Side-chain edits in a minibinder against YhfK

The starting design was a helical minibinder of 66 residues that lay with its third helix and tail against the putative sugar epimerase YhfK from Corynebacterium. None of the binders described here was made or assayed, so all structures and binding effects are predictions.

Target sequence: MTQQHTVLIVGGHGKVALKLAPLLTERGMHVSSMIRSSEQAEDIQATGAEPVIADVRNLSAKDWDELLQGVDTLIWSAGAGGKGGTENTYAVDRDAAIASIGATERAGIRYIMVSFWGATTRAIPEDHPLHHYGLAKKAADEALLDSKLEFAILAPTALSEEDATGIALHSLEDSQAAPERDTSRELVARVAAFQAQSEHLPNAILPFCDGEDAIPEAFGIA

Starting binder sequence: SLMERFERIKKKFEERLKYPNEEEEDKLPKEASEAYNELVEKGDEREEFIKAKEWLGWFDILLFLF

The predicted pose of the binder on its target:
């Protein structure tokens, strides 16, 4: 009996996630979107996803294992973005992200991380207000790189609300330098949906921005 | 001056990290991008301008991640 592919989106009310969920449902997937408040549930339902009320800061390992029952792919699109102070940044962007990586390893499922351009290859100065966000995302990315998971790490540049173009896929080496172009949130969502639909994930960091290529062509699936 | 404008932008971002809000429209990213572009165009190699350019470049990437 053929099972529907099930995706859990962590950070389900985020701007990328709200664009992502409809793309996944249109592709025949079952989507659960994790949100912190029932007040956001109608927005999630409008995307075709099922709302799941939970706060990543409060989830035990057992809670994660229960949440991941029946899930085939976890997509991490959560983050404090440096908001709510340093303590919140480490609780969400580092600790909860790493806990979710451990949980997906225990469940034997796939992981797609939304990170950022240069998270592992560049350093945010110690006196910069986003220094700790940079450290947190680097730690989560490195935990995923060191895992035995099948995974993809999406590393877009600065996000915009512009309409998506094609993609410009870059090497990890390119991400050592400042980026040349912004990335539409719609493109990030489309890349995440493409990866979720793929038979195999690349087990790599994927730096990218908006550009001229079709997504399948950029990933060598022409 | 450009450095005074940079310091005001920097302070606004620091305050936003401490006191996040959900404003429907936010002009701070555009202000930061415009200041960054002016620093690049000016091309001043004095340390304070290089640091301001680096600071804005990092923040511009990260502010809108989510």
């Amino acid at each position: 009996m053929t099972q529907q592919h099930t995706v859990l989106i962590v950070g389900g009310h985020g701007k990328v996630a709200l664009k992502l969920a409809p793309l996944l449902t249109e592709r025949g997937m079952h989507v659960s979107s994790m949100i912190r408040s029932s007040e956001q549930a109608e927005d999630i339902q409008a995307t075709g996803a099922e709302p799941v009320i939970a706060d990543v800061r409060n989830l035990s390992a057992k809670d994660w294992d229960e949440l991941l029952q029946g899930v085939d792919t976890l997509i991490w699109s959560a983050g404090a973005g440096g908001k709510g102070g340093t303590e919140n940044t480490y609780a969400v962007d580092r600790d909860a992200a790493i806990a979710s990586i451990g949980a997906t390893e225990r469940a034997g499922i796939r992981y797609i991380m939304v990170s950022f351009w240069g998270a592992t290859t560049r350093a945010i100065p110690e006196d910069h207000p986003l220094h700790h966000y940079g450290l947190a995302k680097k730690a989560a990315d490195e935990a995923l790189l060191d895992s035995k998971l099948e995974f993809a790490i999406l590393a877009p540049t600065a996000l915009s609300e512009e309409d998506a173009t094609g993609i410009a896929l870059h090497s990890l080496e390119d991400s050592q330098a400042a980026p040349e172009r912004d990335t539409s949130r719609e493109l990030v969502a489309r890349v995440a949906a493409f990866q979720a639909q793929s038979e195999h994930l690349p087990n790599a960091i994927l730096p990218f921005c908006d550009g001229e290529d079709a997504i399948p062509e950029a990933f060598g699936i022409a | 001056s450009l450095m005074e404008r940079f310091e005001r932008i920097k302070k606004k971002f620091e305050e936003r990290l401490k006191y996040p809000n959900e404003e429907e429209e936010d002009k701070l990213p555009k202000e930061a991008s415009e200041a960054y572009n002016e620093l690049v165009e000016k091309g001043d190699e004095r340390e304070e301008f290089i640091k301001a350019k680096e600071w804005l470049g990092w923040f511009d990437i990260l502010l809108f991640l989510f």

The binder's Trp55, Trp58 and Phe59 gathered around the target loop bearing His128, while its Ile61 and Leu62 met the target's Phe116. Its tail reached the target's Tyr133, and Leu17 of its first helix rested against the target's Gly82 and Pro129. Each step edited the template, meaning the best design up to that point.

The first step changed Trp55 to Asn. The tryptophan had lain against the target's His128 and Pro129, with a backbone hydrogen bond to His128. What the edit did, in the prediction, was reduce binding, and it was dropped. The variant could not be placed reliably on the target, which suggested that a small polar residue was a poor substitute for the ring.

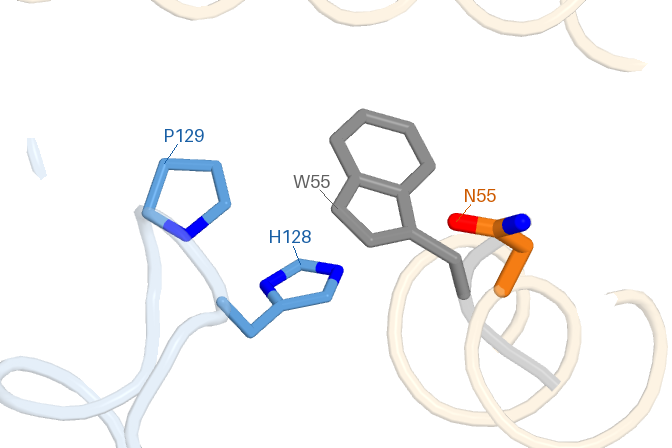
Trp55 to Asn is laid onto the earlier pose, with the old side chain gray, the new one orange, and target His128 and Pro129 blue. The close-ups each come from a single predicted structure, whose polar contacts are dashed; some don't hold up in repeat predictions, and the text doesn't count them.

The next step combined Arg16 to Leu with Phe59 to Val. Arg16, in the first helix, had no steady partner, whereas Phe59 touched the target's His128 and Leu130. This binder was expected to bind more avidly and became the template. Leu16 only grazed the target's Lys83, and Val59 its His128 and Leu130, but Lys83 gained packing from the binder's Leu17 and a salt bridge with its Glu25. Those indirect gains may have mattered, though neither edit could be credited alone.

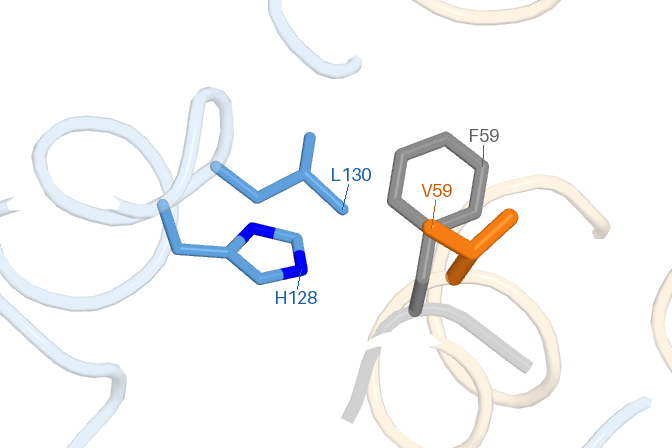
Phe59 to Val is shown beside target His128 and Leu130.

Trp55, still against the target's His128 and Pro129, was then changed to Tyr. With this edit in place, predicted affinity rose, and tyrosine was carried forward. It kept the same packing partners and backbone hydrogen bond. An aromatic ring apparently suited this site, although the contacts did not explain the advantage over tryptophan.

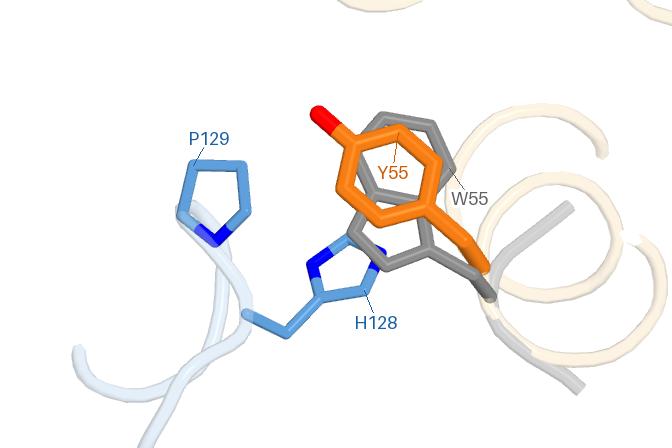
Trp55 to Tyr is shown beside target His128 and Pro129.

Trp58 to Phe altered a residue that spanned the target's Phe116, Arg122, Ile124 and His128. The variant's computed affinity was lower than that of the template, which stayed. The smaller ring picked up the target's Ala123 and Pro125 but lost Phe116, and the binder's Leu17 lost its hold on target Lys83 and Gly84. Tryptophan's fused rings were probably needed to bridge the site.

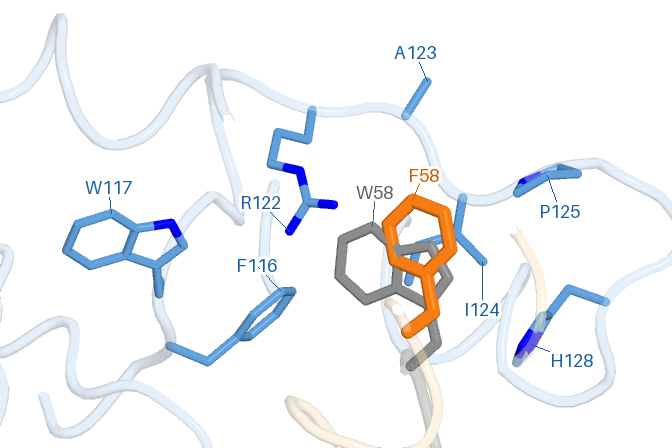
Trp58 to Phe appears among target Phe116, Arg122, Ile124, Pro125 and His128.

Leu17 to Tyr came next. The leucine touched the target's Gly82, Lys83 and Pro129, and shared a main-chain hydrogen bond with its Gly84. When the edit was applied, the modelled association weakened, so leucine remained. Tyrosine met the target's Gly82, Gly85 and Pro129, hydrogen bonding to the proline's backbone, but gave up Lys83 and Gly84. Its bulk may have fitted the glycine-rich loop less well.

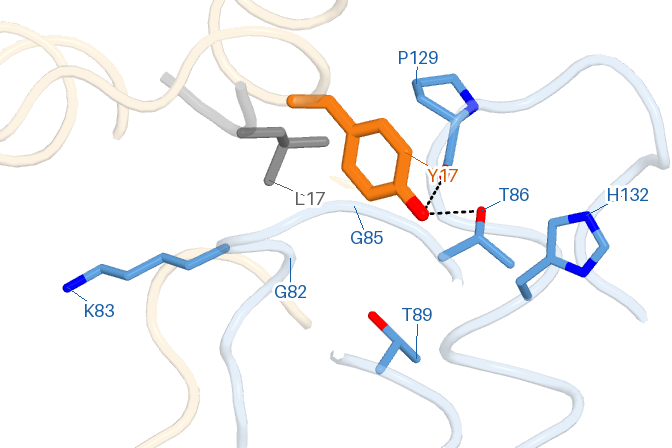
Leu17 to Tyr appears with target Gly82, Lys83, Gly85 and Pro129.

The following step paired Leu17 to Tyr, at that same site, with Phe64 to Leu, where the backbone was hydrogen bonded to the target's Arg185. The pair's predicted effect was to reduce binding, and neither edit was kept. Tyr17 touched only the target's Gly82, while Leu64 met its Leu159 without the Arg185 bond. Since tyrosine had been unfavorable alone, it plausibly contributed here.

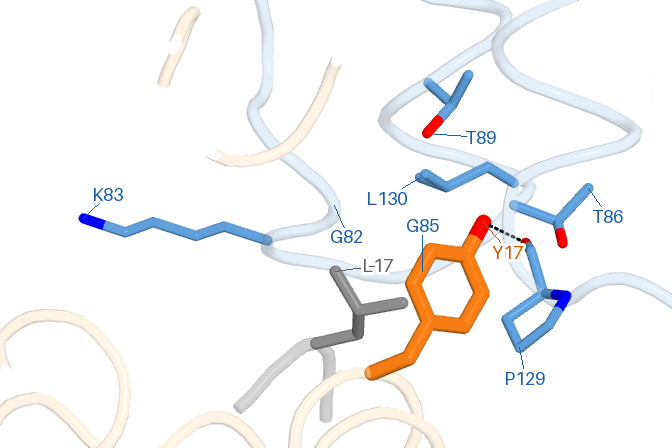
Leu17 to Tyr in the paired variant is drawn with target Gly82, Lys83 and Pro129.

Leu62 to Ala was then combined with Phe64 to Asn. Leu62 sat against the target's Phe116, Leu130 and Tyr133, and Phe64 made its backbone bond to Arg185. This binder was expected to bind about as avidly as the template, which stayed. Ala62 still reached the target's Leu130 and Tyr133, and Asn64 met its Leu159, perhaps offsetting the lost contacts.

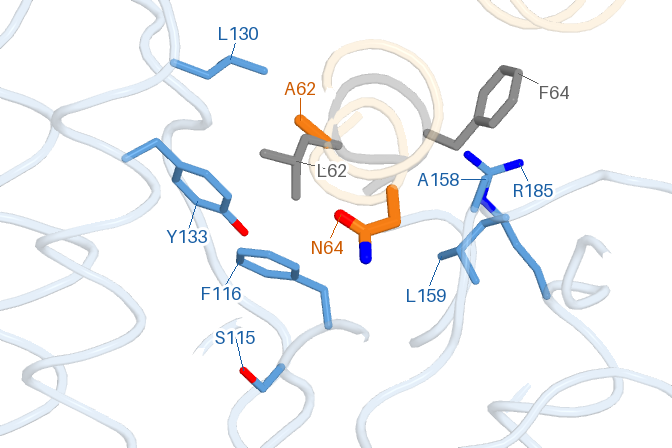
Leu62 to Ala and Phe64 to Asn appear with target Phe116, Leu130, Tyr133, Leu159 and Arg185.

Ile61 to Thr placed a smaller, more polar residue where isoleucine touched the target's Phe116 and Pro179. Predicted affinity held, and the template was unchanged. Threonine merely brushed the target's Ala158, so the contacts did not account for this tolerance.

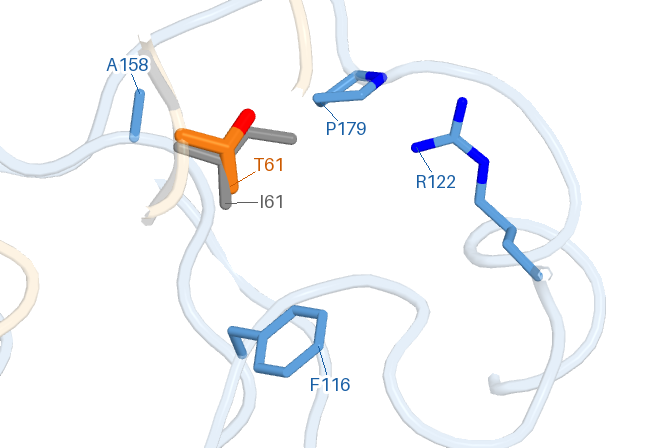
Ile61 to Thr is shown with target Phe116, Ala158 and Pro179.

Phe66 to Trp enlarged the terminal residue, which lightly touched the target's Lys15, Gly81 and Lys83. Computed affinity was similar to the template's, and the edit was not retained. Tryptophan hydrogen bonded to the backbone of the target's Gly81 and leaned on Lys83, while the binder's Glu25 stopped packing against that lysine. Gains and losses may have cancelled.

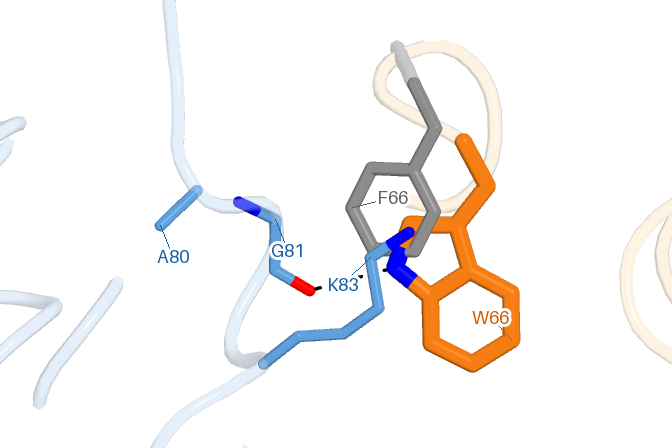
Phe66 to Trp is shown with target Ala80, Gly81 and Lys83.

Trp58 to Leu put a branched aliphatic group in place of the rings touching the target's Phe116, Arg122, Ile124 and His128. When it was applied, the modelled association weakened greatly, and tryptophan stayed. Leucine reached only Ile124 and His128, suggesting that hydrophobicity could not make up for a shorter span.

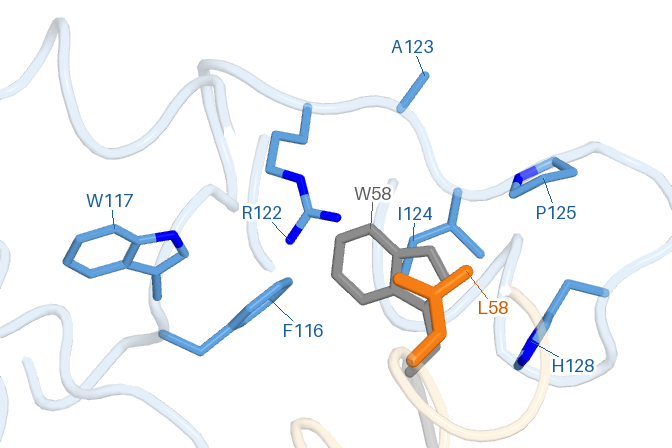
Trp58 to Leu appears among target Phe116, Arg122, Ile124 and His128.

Leu63 to Phe changed a third-helix residue with no lasting target contact. What this edit did was boost predicted binding, and it entered the template. The ring lay against the target's Lys83, and the binder's Asp60 no longer sat close to the target's Asp182. Both packing along the lysine's hydrocarbon stem and reduced charge repulsion could have helped.

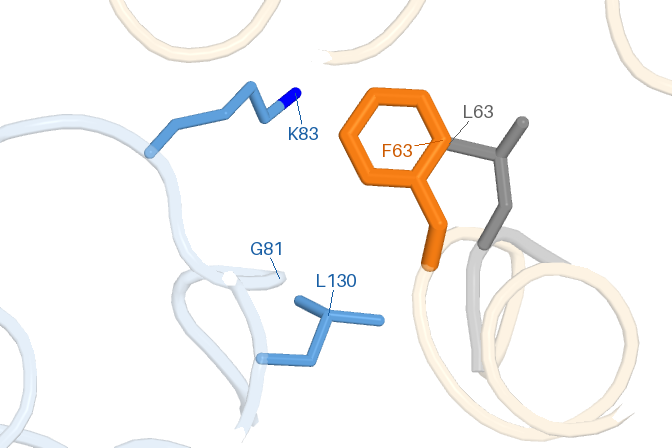
Leu63 to Phe is drawn with target Gly81, Lys83 and Leu130.

Trp58 to His offered a smaller, polar ring to the same target partners, Phe116, Arg122, Ile124 and His128. This binder was expected to bind far less avidly and was set aside. Histidine, like leucine, kept only Ile124 and His128, again pointing to insufficient reach. The binder's Glu54 also left target Pro125, and its Asp60 again neared target Asp182.

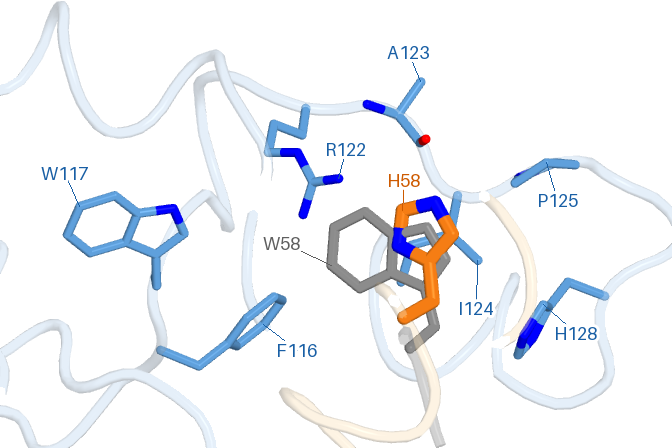
Trp58 to His appears among target Phe116, Arg122, Ile124 and His128.

Phe66 was next changed to Val. In this template the phenylalanine lay against the target's Ser77, Ala78, Gly79 and Val114, with main-chain hydrogen bonds to its Lys15 and Val16. With valine in place, predicted affinity held, and the template stood. Valine preserved the Lys15 bond and the packing on Ser77 and Val114, so a ring seemed dispensable here.

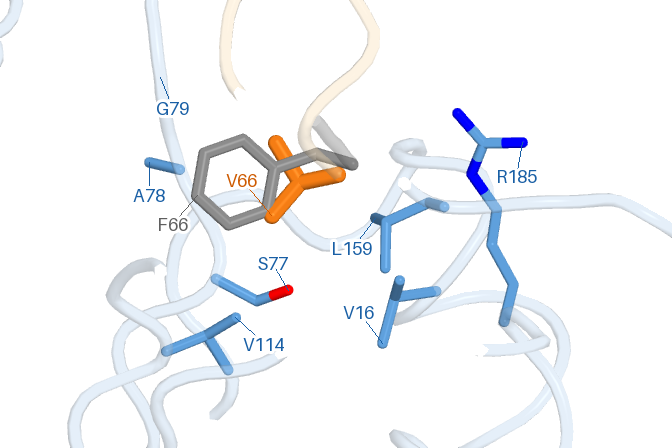
Phe66 to Val is drawn with target Val16, Ser77, Gly79 and Val114.

Pro29 to Glu introduced a negative charge in the second helix, where proline had no steady target partner. The variant's computed affinity was far higher, and it became the template. Glutamate formed salt bridges with the target's Lys15 and Arg185. This pairing of opposite charges probably outweighed the loss of contact between binder Leu17 and target Pro129.

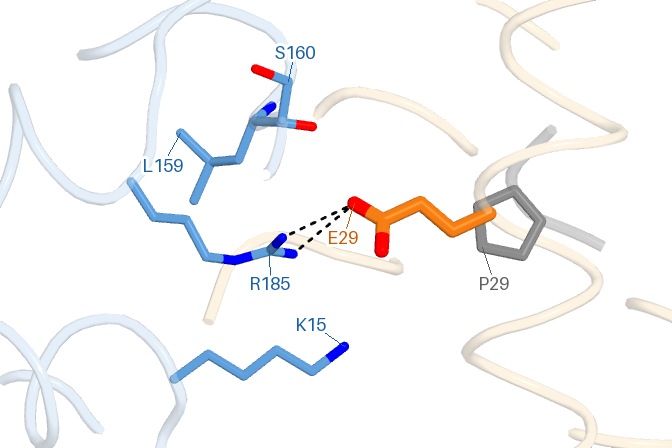
Pro29 to Glu is shown with target Lys15 and Arg185.

Trp58 to Gln placed a flexible amide where tryptophan still met the target's Phe116, Arg122, Ile124 and His128. When it was applied, the modelled association weakened, and the edit was discarded. Glutamine retained only Ile124 and His128, and the binder's Glu29 lost its bridge to target Lys15. The broad ring surface was again the likely missing feature.

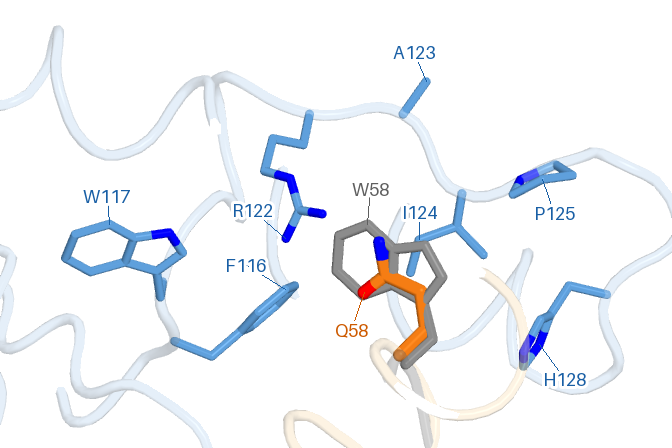
Trp58 to Gln appears among target Phe116, Arg122, Ile124 and His128.

Phe63 to Trp enlarged the ring resting on the target's Lys83. Its predicted effect was to reduce binding, so phenylalanine remained. Tryptophan touched the target's Gly81 instead, and the binder's Asp60 moved back near target Asp182. Losing the lysine and restoring repulsion may have cost more than new packing elsewhere repaid.

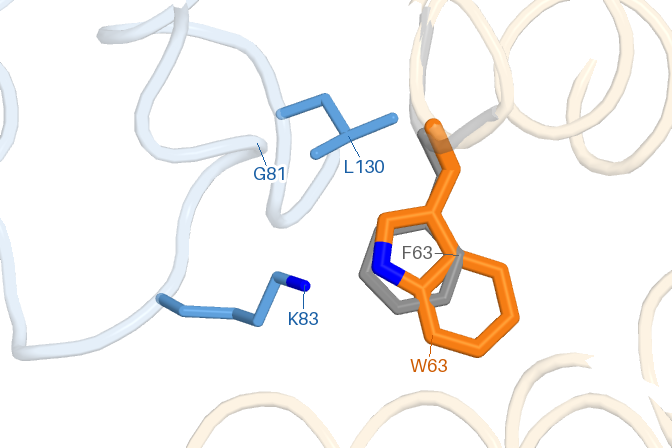
Phe63 to Trp is drawn with target Gly81, Lys83 and Leu130.

Glu29, which paired with the target's Lys15 and Arg185, was then changed to Ser. This binder was expected to bind less avidly, and glutamate was kept. Serine found no steady partner, and binder Asp60 again approached target Asp182. The comparison suggested that glutamate contributed through its charge and reach, beyond simply replacing proline.

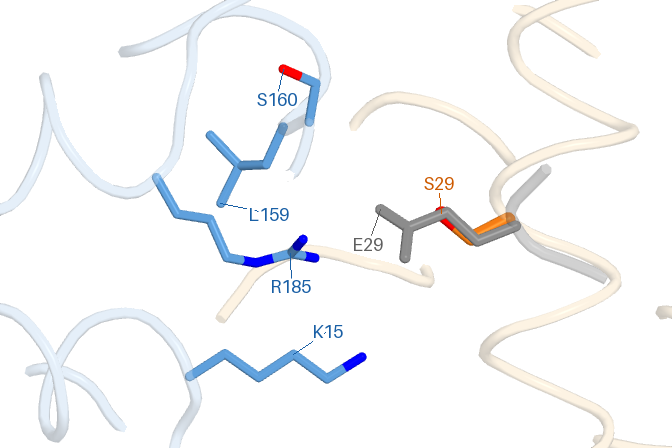
Glu29 to Ser is shown with target Lys15 and Arg185.

Another step joined Phe13 to Leu with Ile61 to Ser. Phe13, in the first helix, covered the target's Pro129 and Leu130, while Ile61 met its Phe116, Ala158 and Pro179. With both edits in, predicted affinity fell sharply, and neither was kept. Leu13 only skimmed Pro129, Ser61 scarcely reached the isoleucine's partners, and the binder's Glu14 left Pro129. Thinner hydrophobic packing was the likely cause, but the loss could not be divided between the edits.

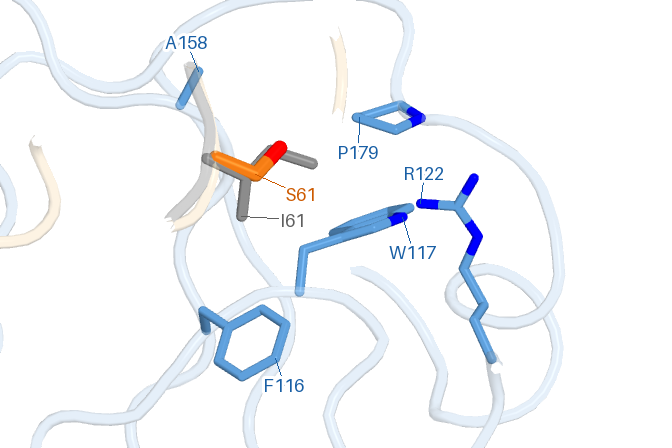
Ile61 to Ser is shown with target Phe116, Ala158 and Pro179.

The best design overall therefore carried Arg16 to Leu, Pro29 to Glu, Trp55 to Tyr, Phe59 to Val and Leu63 to Phe. It was predicted to bind far better than the starting design, with a confidently modelled interface.

Final binder sequence: SLMERFERIKKKFEELLKYPNEEEEDKLEKEASEAYNELVEKGDEREEFIKAKEYLGWVDILFFLF

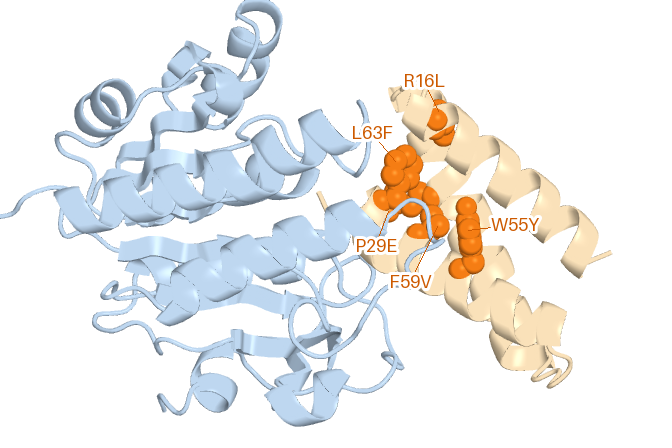
The final complex is shown with the target pale blue, the binder pale orange, and side chains differing from the start as orange spheres.

Against this target, the predictions favored an aromatic face on the binder's third helix. Trp58, reaching from the target's His128 loop to Phe116, surpassed every replacement tried. Tyrosine was preferred at binder position 55, against target His128 and Pro129, and phenylalanine at 63, against target Lys83. Acidic residues on the second helix complemented this packing, most clearly Glu29 facing the target's Lys15 and Arg185, with the binder's Glu25 and Asp26 pairing with target Lys83 and Lys15 respectively.

The predictions tolerated valine or tryptophan at binder position 66, threonine at 61, and alanine at 62 together with asparagine at 64. They disfavored smaller residues at 58, asparagine at 55, serine at 29, enlarging Leu17 to Tyr or Phe63 to Trp, and shrinking Phe13 and Ile61 together. Less directly, they favored poses that kept the binder's Asp60 away from the target's Asp182.